# Substitutions in a nanobody against a Deinococcus YbjN domain-containing protein

The target is a YbjN domain-containing protein from Deinococcus.

Target sequence: MKRNLLPLPLFLATLSLTALAPAHAVTADVLDARPASLVKVLSDEGYKPELRPGDDKTQPSIALKVSGDTIYLYFSGCENGLCRRVTASNGFEFPKDRGGLTKMLAGWNAEWYSQAYEDKDGVYLDASYMLTGGYTKANFTAWFDAYLEDYGDFGEKLY

Starting nanobody, numbered sequentially along the chain: DVQLVESGGGLVQAGGSLRLSCAASGFTISFGYMYWGRQAPGKGREWVSGIDGRSGSTAYASSVKGRFTISRDNAKNTLYLQMNNLKPEDTALYYCVKENGGRSPDSTPEDDDDYWGQGTQVTVSS

A model of the two together, with the target as the first chain:
């Protein structure tokens, strides 16, 4: 009774070739820098954005409710209905005890993507997103989710 | 707590002017959005004019654009509505409204309702 010798390297080579198959490319629509395009992204993600047109001195903004709070997004660098950037910029009343506020803000700004600063009226938390050159829904949504997380965390640290 | 106190309403002849004031307390008006609403007898509430506290952007209902001007004084924490060339159809109870936004030590993020003042009556006679 003779045993058949199968070449073990051929089966390993076959498995290696299937393991080297290219991963499926993920394609996503690139969105333009129009405020209405971003409103649609937010709507598709389940928010209820309200586009607020600018006036002769100001540029458009978006307001939306998140967990019972209103979050504002401000467009800038707008020409012919195309905007270069959108900035989340939302305010906090001064804490009752302002001792250590300047150090807390410096610590925040050293570690996070969002920027915290004070003015005469209170504290703001800002983050900017570039629209120039186009963007995907997934990229914007990841940025916005990160801002919302920072917004919550910053509020917890501030008060 | 948030408080909004309107004043400056009254009786005026058509073509006249009034200036409404809204004194705000419990929040800083430079955050978020504030607006004037109105309610005529037997009608629903109507948005009139708004101002963005951050950008200063203003907006108006088409029925009042060119006649009404919204403004504010951040140092006094006060919102204004200058109403010119008043018409009988402007007769209403006018409300100052704070959009629920901005954070404070006392804020609760679960509440999504806007805050409404008690209103000030504007009556425009023919």
């Amino acid at each position: 009774m003779k045993r058949n010798l199968l070449p073990l390297p051929l089966f390993l080579a076959t498995l290696s070739l299937t393991a080297l198959a290219p991963a499926h490319a993920v394609t996503a629509d690139v969105l333009d820098a129009r405020p209405a395009s971003l409103v649609k992204v937010l709507s598709d993600e389940g928010y209820k954005p309200e586009l607020r047109p600018g006036d002769d001195k100001t540029q458009p903004s978006i307001a939306l409710k998140v967990s019972g709070d209103t979050i504002y997004l401000y467009f800038s660098g707008c020409e012919n209905g195309l905007c270069r950037r959108v900035t989340a910029s939302n305010g906090f009343e001064f804490p009752k005890d302002r001792g250590g506020l300047t150090k807390m803000l410096a610590g925040w700004n050293a570690e996070w993507y969002s920027q915290a600063y004070e003015d005469k009226d209170g504290v703001y938390l800002d983050a900017s997103y570039m629209l120039t050159g186009g963007y995907t829904k997934a990229n914007f949504t990841a940025w916005f989710d990160a801002y919302l997380e920072d917004y919550g965390d910053f509020g917890e640290k501030l008060y | 707590d948030v408080q909004l106190v309107e004043s400056g309403g009254g009786l005026v002849q058509a073509g006249g002017s009034l200036r409404l004031s809204c004194a705000a307390s419990g929040f800083t008006i430079s955050f978020g959005y504030m607006y004037w609403g109105r309610q005529a007898p037997g009608k629903g509430r109507e948005w009139v004019s708004g101002i963005d506290g951050r950008s200063g952007s203003t907006a108006y209902a088409s029925s009042v654009k060119g006649r009404f001007t919204i403004s504010r004084d951040n140092a006094k924490n006060t919102l204004y509505l200058q109403m010119n060339n008043l018409k009988p159809e402007d007769t209403a109870l006018y409300y100052c409204v704070k959009e629920n936004g901005g954070r404070s030590p006392d804020s609760t993020p679960e509440d999504d309702d806007d805050y409404w003042g008690q209103g000030t009556q504007v009556t425009v006679s023919s």

All structures and changes in binding described here are predicted, not measured.

## Mutant 1

Problem: In the binder's CDR2, D52 hydrogen-bonds to target Y74, and S57 to target T58. Does D52R/S57A strengthen the binder's hold on the target?

Solution: No, predicted binding gets far weaker, and the starting design remains the running best. The mutant cannot be placed reliably on the target, so its contacts are unknown. Lost hydrogen bonds or arginine's bulk could be responsible.

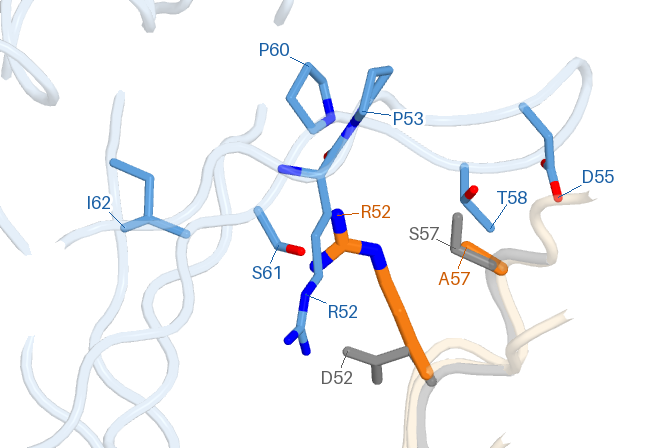
D52R/S57A is overlaid on the earlier pose near target R52, D55 and T58, with old side chains gray, new ones orange and target residues blue. The close-ups each come from a single predicted structure, whose polar contacts are dashed; the text counts only contacts that most of the models share.

## Mutant 2

Problem: Binder S104, in CDR3, rests against target E93. Is S104A a gain-of-affinity substitution?

Solution: Yes, predicted affinity improves, and S104A enters the running best. Alanine keeps the same contact, which suggests the hydroxyl is dispensable but does not explain the gain.

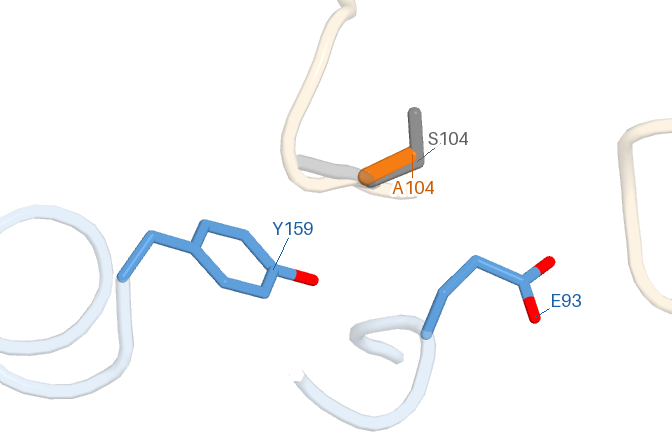
S104A is shown with target E93 and Y159.

## Mutant 3

Problem: Binder T28, in CDR1, hydrogen-bonds to target E93 through backbone and side chain and touches target D121. Binder A104 also meets E93. Is T28S/A104S worth pursuing for binding?

Solution: No, it is predicted to bind worse than the running best. Binder S104 keeps its contact, but S28 only grazes its partners. The lost hydrogen bonds, the reversal of S104A, or both may outweigh new salt bridges from binder R54 and R103 to target D126 and D69, respectively.

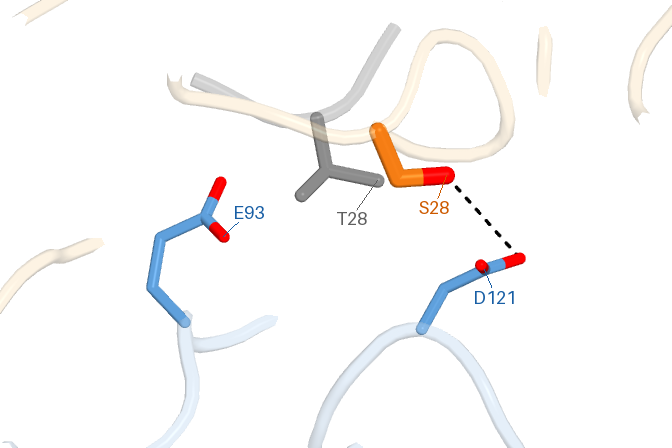
T28S is shown with target E93 and D121.

## Mutant 4

Problem: Binder S55 in CDR2 lies against target Y74, and binder P105 in CDR3 against target Y159. Is S55P/P105Y expected to keep, gain or lose binding?

Solution: It is likely to lose a great deal of binding and is dropped. No dependable complex emerges to explain why. Proline restricts the backbone, so adding one and removing another might reshape either loop.

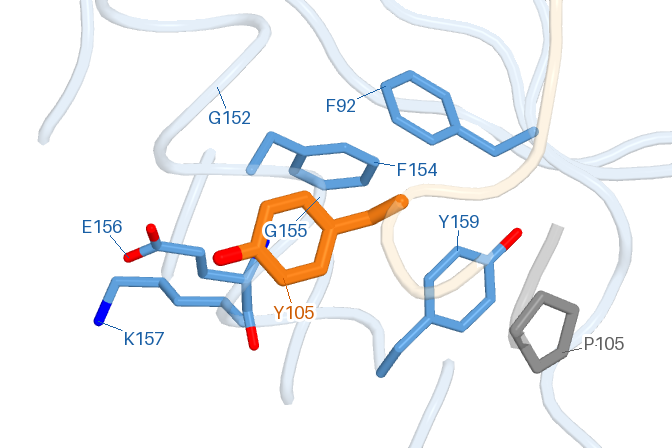
P105Y is overlaid on the earlier pose near target F92, E156 and Y159.

## Mutant 5

Problem: Binder S30 in CDR1 hydrogen-bonds to target D121, while binder D111 in CDR3 grazes target G68. Does S30E/D111L strengthen the binder's hold?

Solution: No, modelled binding gets far weaker, and the running best stands. Binder E30 forms a salt bridge with target K120 but trades its hydrogen bond for a negative charge beside D121. That repulsion is a plausible cause, though binder L111, still marginal to the interface, may contribute.

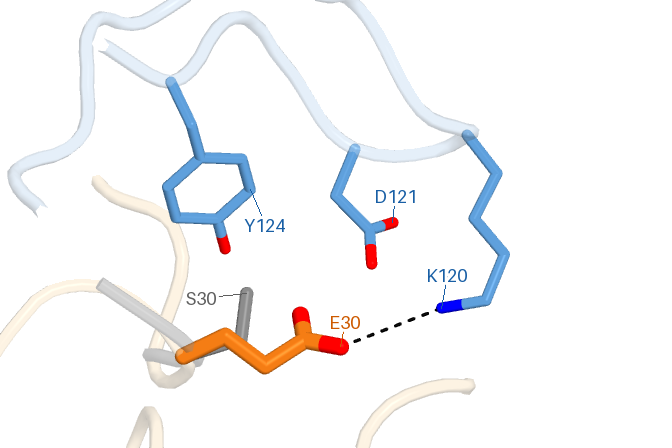
S30E is shown with target K120, D121 and Y124.

## Mutant 6

Problem: The backbone of binder G102, in CDR3, hydrogen-bonds to target D69. Is G102R a gain-of-affinity substitution?

Solution: No, it sharply reduces predicted affinity and is discarded. Arginine lies along target G91, F92 and E93, forming a salt bridge with E93. However, the D69 bond disappears, as does the salt bridge from binder D106 to target K96. The loop probably needs glycine's small size or flexibility.

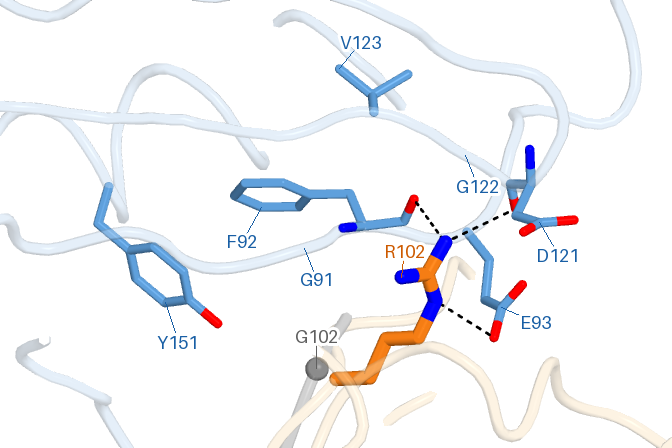
G102R is shown with target G91, F92 and E93.

## Mutant 7

Problem: Binder F31 in CDR1 covers target G91, F92, E93 and Y124. Binder N100 in CDR3 hydrogen-bonds to target G68 and, through its backbone, to target T70. Is F31L/N100P worth pursuing?

Solution: Yes, it is predicted to bind better, and both substitutions join the running best. Binder L31 still touches E93 and Y124. Binder P100 gives up the G68 bond, keeps those to T70 and meets target K65, while binder R103 gains a salt bridge to target D69. Proline may steady the loop or leucine may fit better, but their effects cannot be separated here.

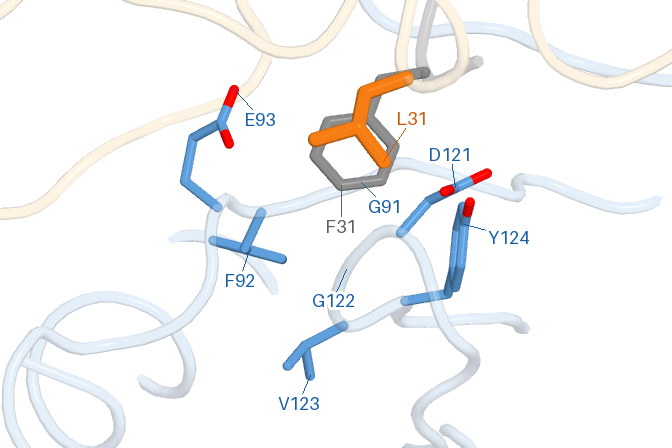
F31L is shown with target F92, E93 and Y124.

## Mutant 8

Problem: Binder F27 in CDR1 grazes target E93. Binder R103 in CDR3 pairs with target D69, leans on target F92 and Y151, and makes backbone hydrogen bonds to target E93 and Y159. Should F27G/R103P keep, gain or lose binding?

Solution: It is likely to keep about the same binding, so the running best stays. Binder G27 remains peripheral, and P103 retains the aromatic contacts without the polar ones. Those may be dispensable, or offset by a new backbone hydrogen bond from binder G102 to target Y151.

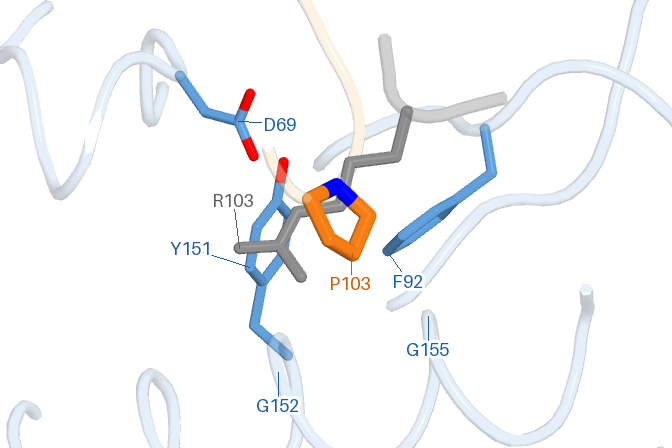
R103P is shown near target D69, F92 and Y151, with the old binder overlaid on the new pose.

## Mutant 9

Problem: Binder A104 sits against target E93. Does A104S alone strengthen the binder's hold?

Solution: No, predicted binding stays roughly where it was, and alanine is retained. Serine touches E93 too. Alanine's earlier advantage apparently depends on its surroundings, which now include F31L/N100P.

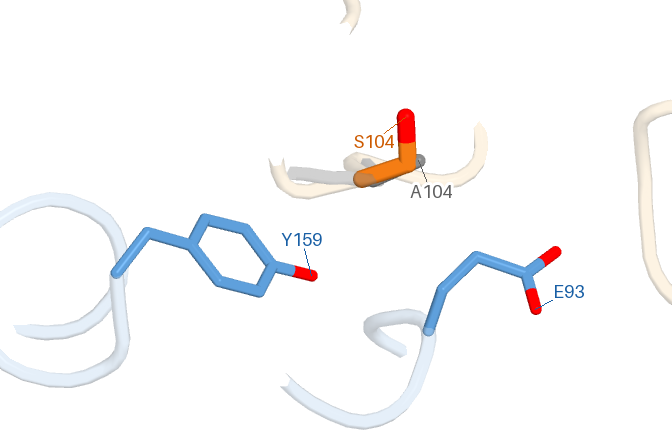
A104S is shown with target E93 and Y159.

## Mutant 10

Problem: Binder L31 touches target E93 and Y124. Binder D112, in CDR3, hydrogen-bonds to target K65 and G68. Is L31F/D112V a gain-of-affinity pair?

Solution: No, it reduces computed affinity and is set aside. Phenylalanine spreads across more of the target, but valine loses the hydrogen bonds and hardly reaches K65. Losing that attachment may be the cost, although the return of phenylalanine could also matter.

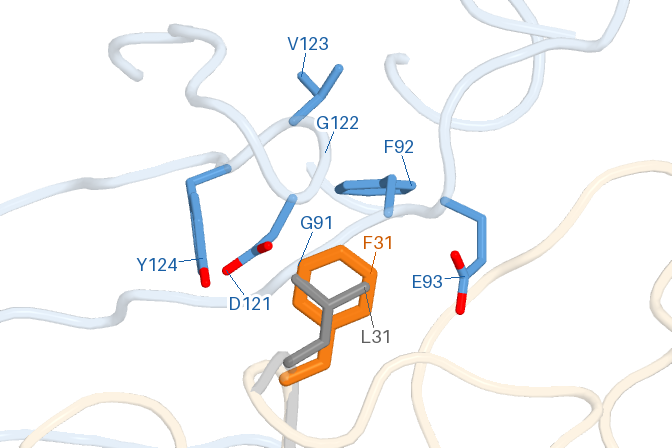
L31F is shown with target F92, E93, D121 and Y124.

## Mutant 11

Problem: Binder P100 touches target K65, and its backbone hydrogen-bonds to target T70. Is P100S worth pursuing?

Solution: Not for binding, which is predicted to be about unchanged, so proline stays. Serine hydrogen-bonds to both K65 and T70. These polar contacts may replace what proline offers, suggesting that the ring is not essential.

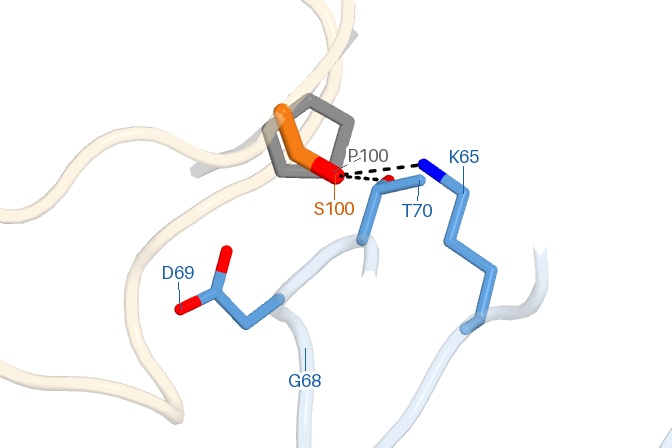
P100S is shown with target K65 and T70.

## Mutant 12

Problem: Binder F27 and D111 only brush target E93 and G68, respectively. Is F27Y/D111N expected to keep, gain or lose binding?

Solution: It is likely to keep it, leaving the running best as it is. Both new residues stay at the fringe, where an added hydroxyl or a removed charge probably matters little.

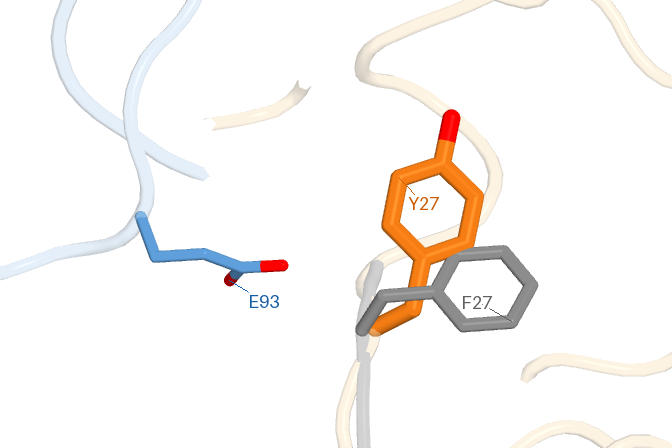
F27Y is shown with target E93.

## Mutant 13

Problem: Binder R103 forms a salt bridge with target D69 and contacts target F92, E93, Y151 and Y159. Binder D112 hydrogen-bonds to target K65 and G68. Does R103M/D112G strengthen the binder's hold?

Solution: Yes, it strengthens predicted binding, and both substitutions are carried forward. Methionine makes little contact, but the backbone of binder G102 takes over the hydrogen bonds to E93 and Y159. Binder G112 keeps the backbone bond to K65 that valine loses. CDR3 may settle more comfortably, though neither substitution can be credited alone.

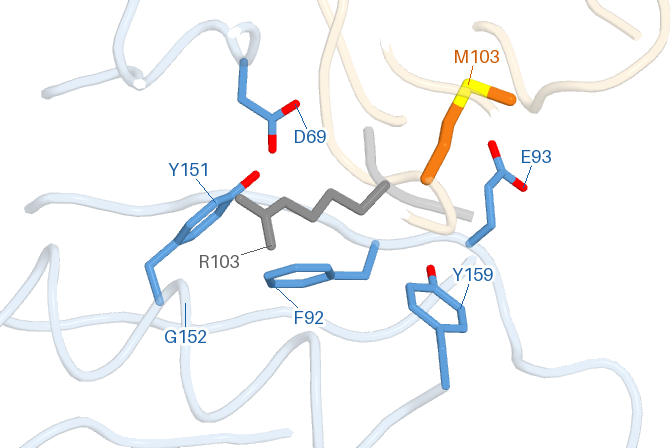
R103M is shown with target D69, F92, E93 and Y159.

## Mutant 14

Problem: Binder T28 hydrogen-bonds to target E93 through both side chain and backbone. Is T28Y a gain-of-affinity substitution?

Solution: No, it reduces predicted affinity, so threonine stays. Tyrosine keeps the backbone bond and reaches target D121 but loses the side-chain bond. Threonine's branched shape probably positions its hydroxyl for E93, since serine in mutant 3 also misses that bond.

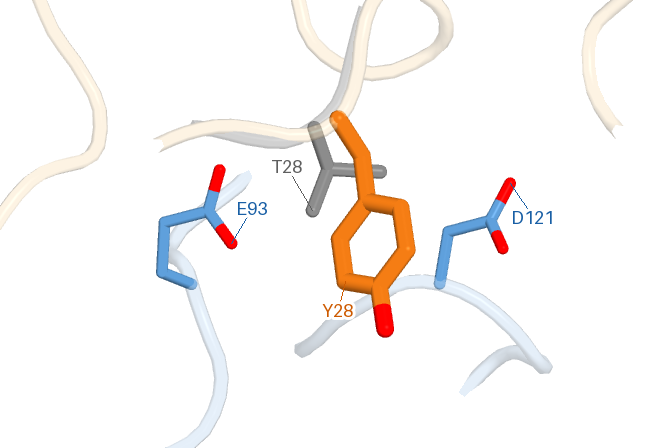
T28Y is shown with target E93 and D121.

## Mutant 15

Problem: Binder P100 contacts target K65 and T70, and binder A104 now rests on target Y159. Is P100T/A104K worth pursuing?

Solution: No, it is expected to bind worse and is not adopted. Threonine keeps the backbone bonds to T70 but leaves K65. Lysine still touches Y159, yet binder G102 loses its hydrogen bond to that tyrosine. Either loss could explain the result.

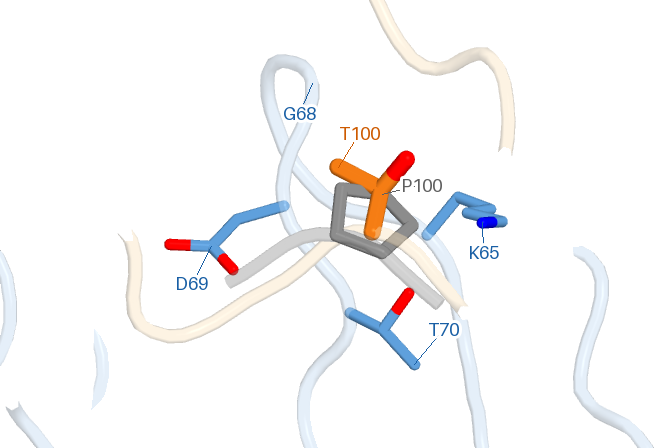
P100T is shown with target K65, D69 and T70.

## What the target wants from a binder

The overall best is mutant 13, which carries F31L/N100P/R103M/S104A/D112G. It is predicted to bind far better than the starting design, with a confidently modelled interface.

Final sequence: DVQLVESGGGLVQAGGSLRLSCAASGFTISLGYMYWGRQAPGKGREWVSGIDGRSGSTAYASSVKGRFTISRDNAKNTLYLQMNNLKPEDTALYYCVKEPGGMAPDSTPEDGDDYWGQGTQVTVSS

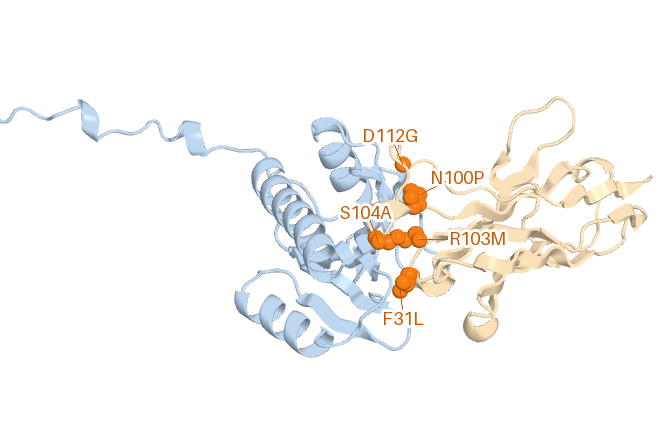
The final complex has the target in pale blue and the binder in pale orange, with side chains that differ from the start as orange spheres.

In the binder's CDR1, the predictions favor threonine at 28 for target E93, a small neutral hydrogen-bonding residue at 30 for target D121, and probably leucine at 31 against target F92 and Y124. In CDR2, they favor keeping D52 and S57 as polar partners for target Y74 and T58.

Several contacts persist without being tested by substitution. Binder Y33 and E99 engage target R52 and Y72, binder R54 lies against target Y74 and Y124, and binder D114 pairs with target K65.

Much of CDR3 appears to work through its backbone. The predictions favor proline or serine at binder position 100 beside target K65 and T70, glycine at 102 for target E93 and Y159, and alanine and proline at 104 and 105 against Y159. They also favor methionine at 103 together with glycine at 112, which preserves a backbone bond to target K65.

They argue against arginine at 102 and tyrosine at 28 and, less certainly because the substitutions come in pairs, against negative charge beside target D121 or disruption of the CDR2 contacts.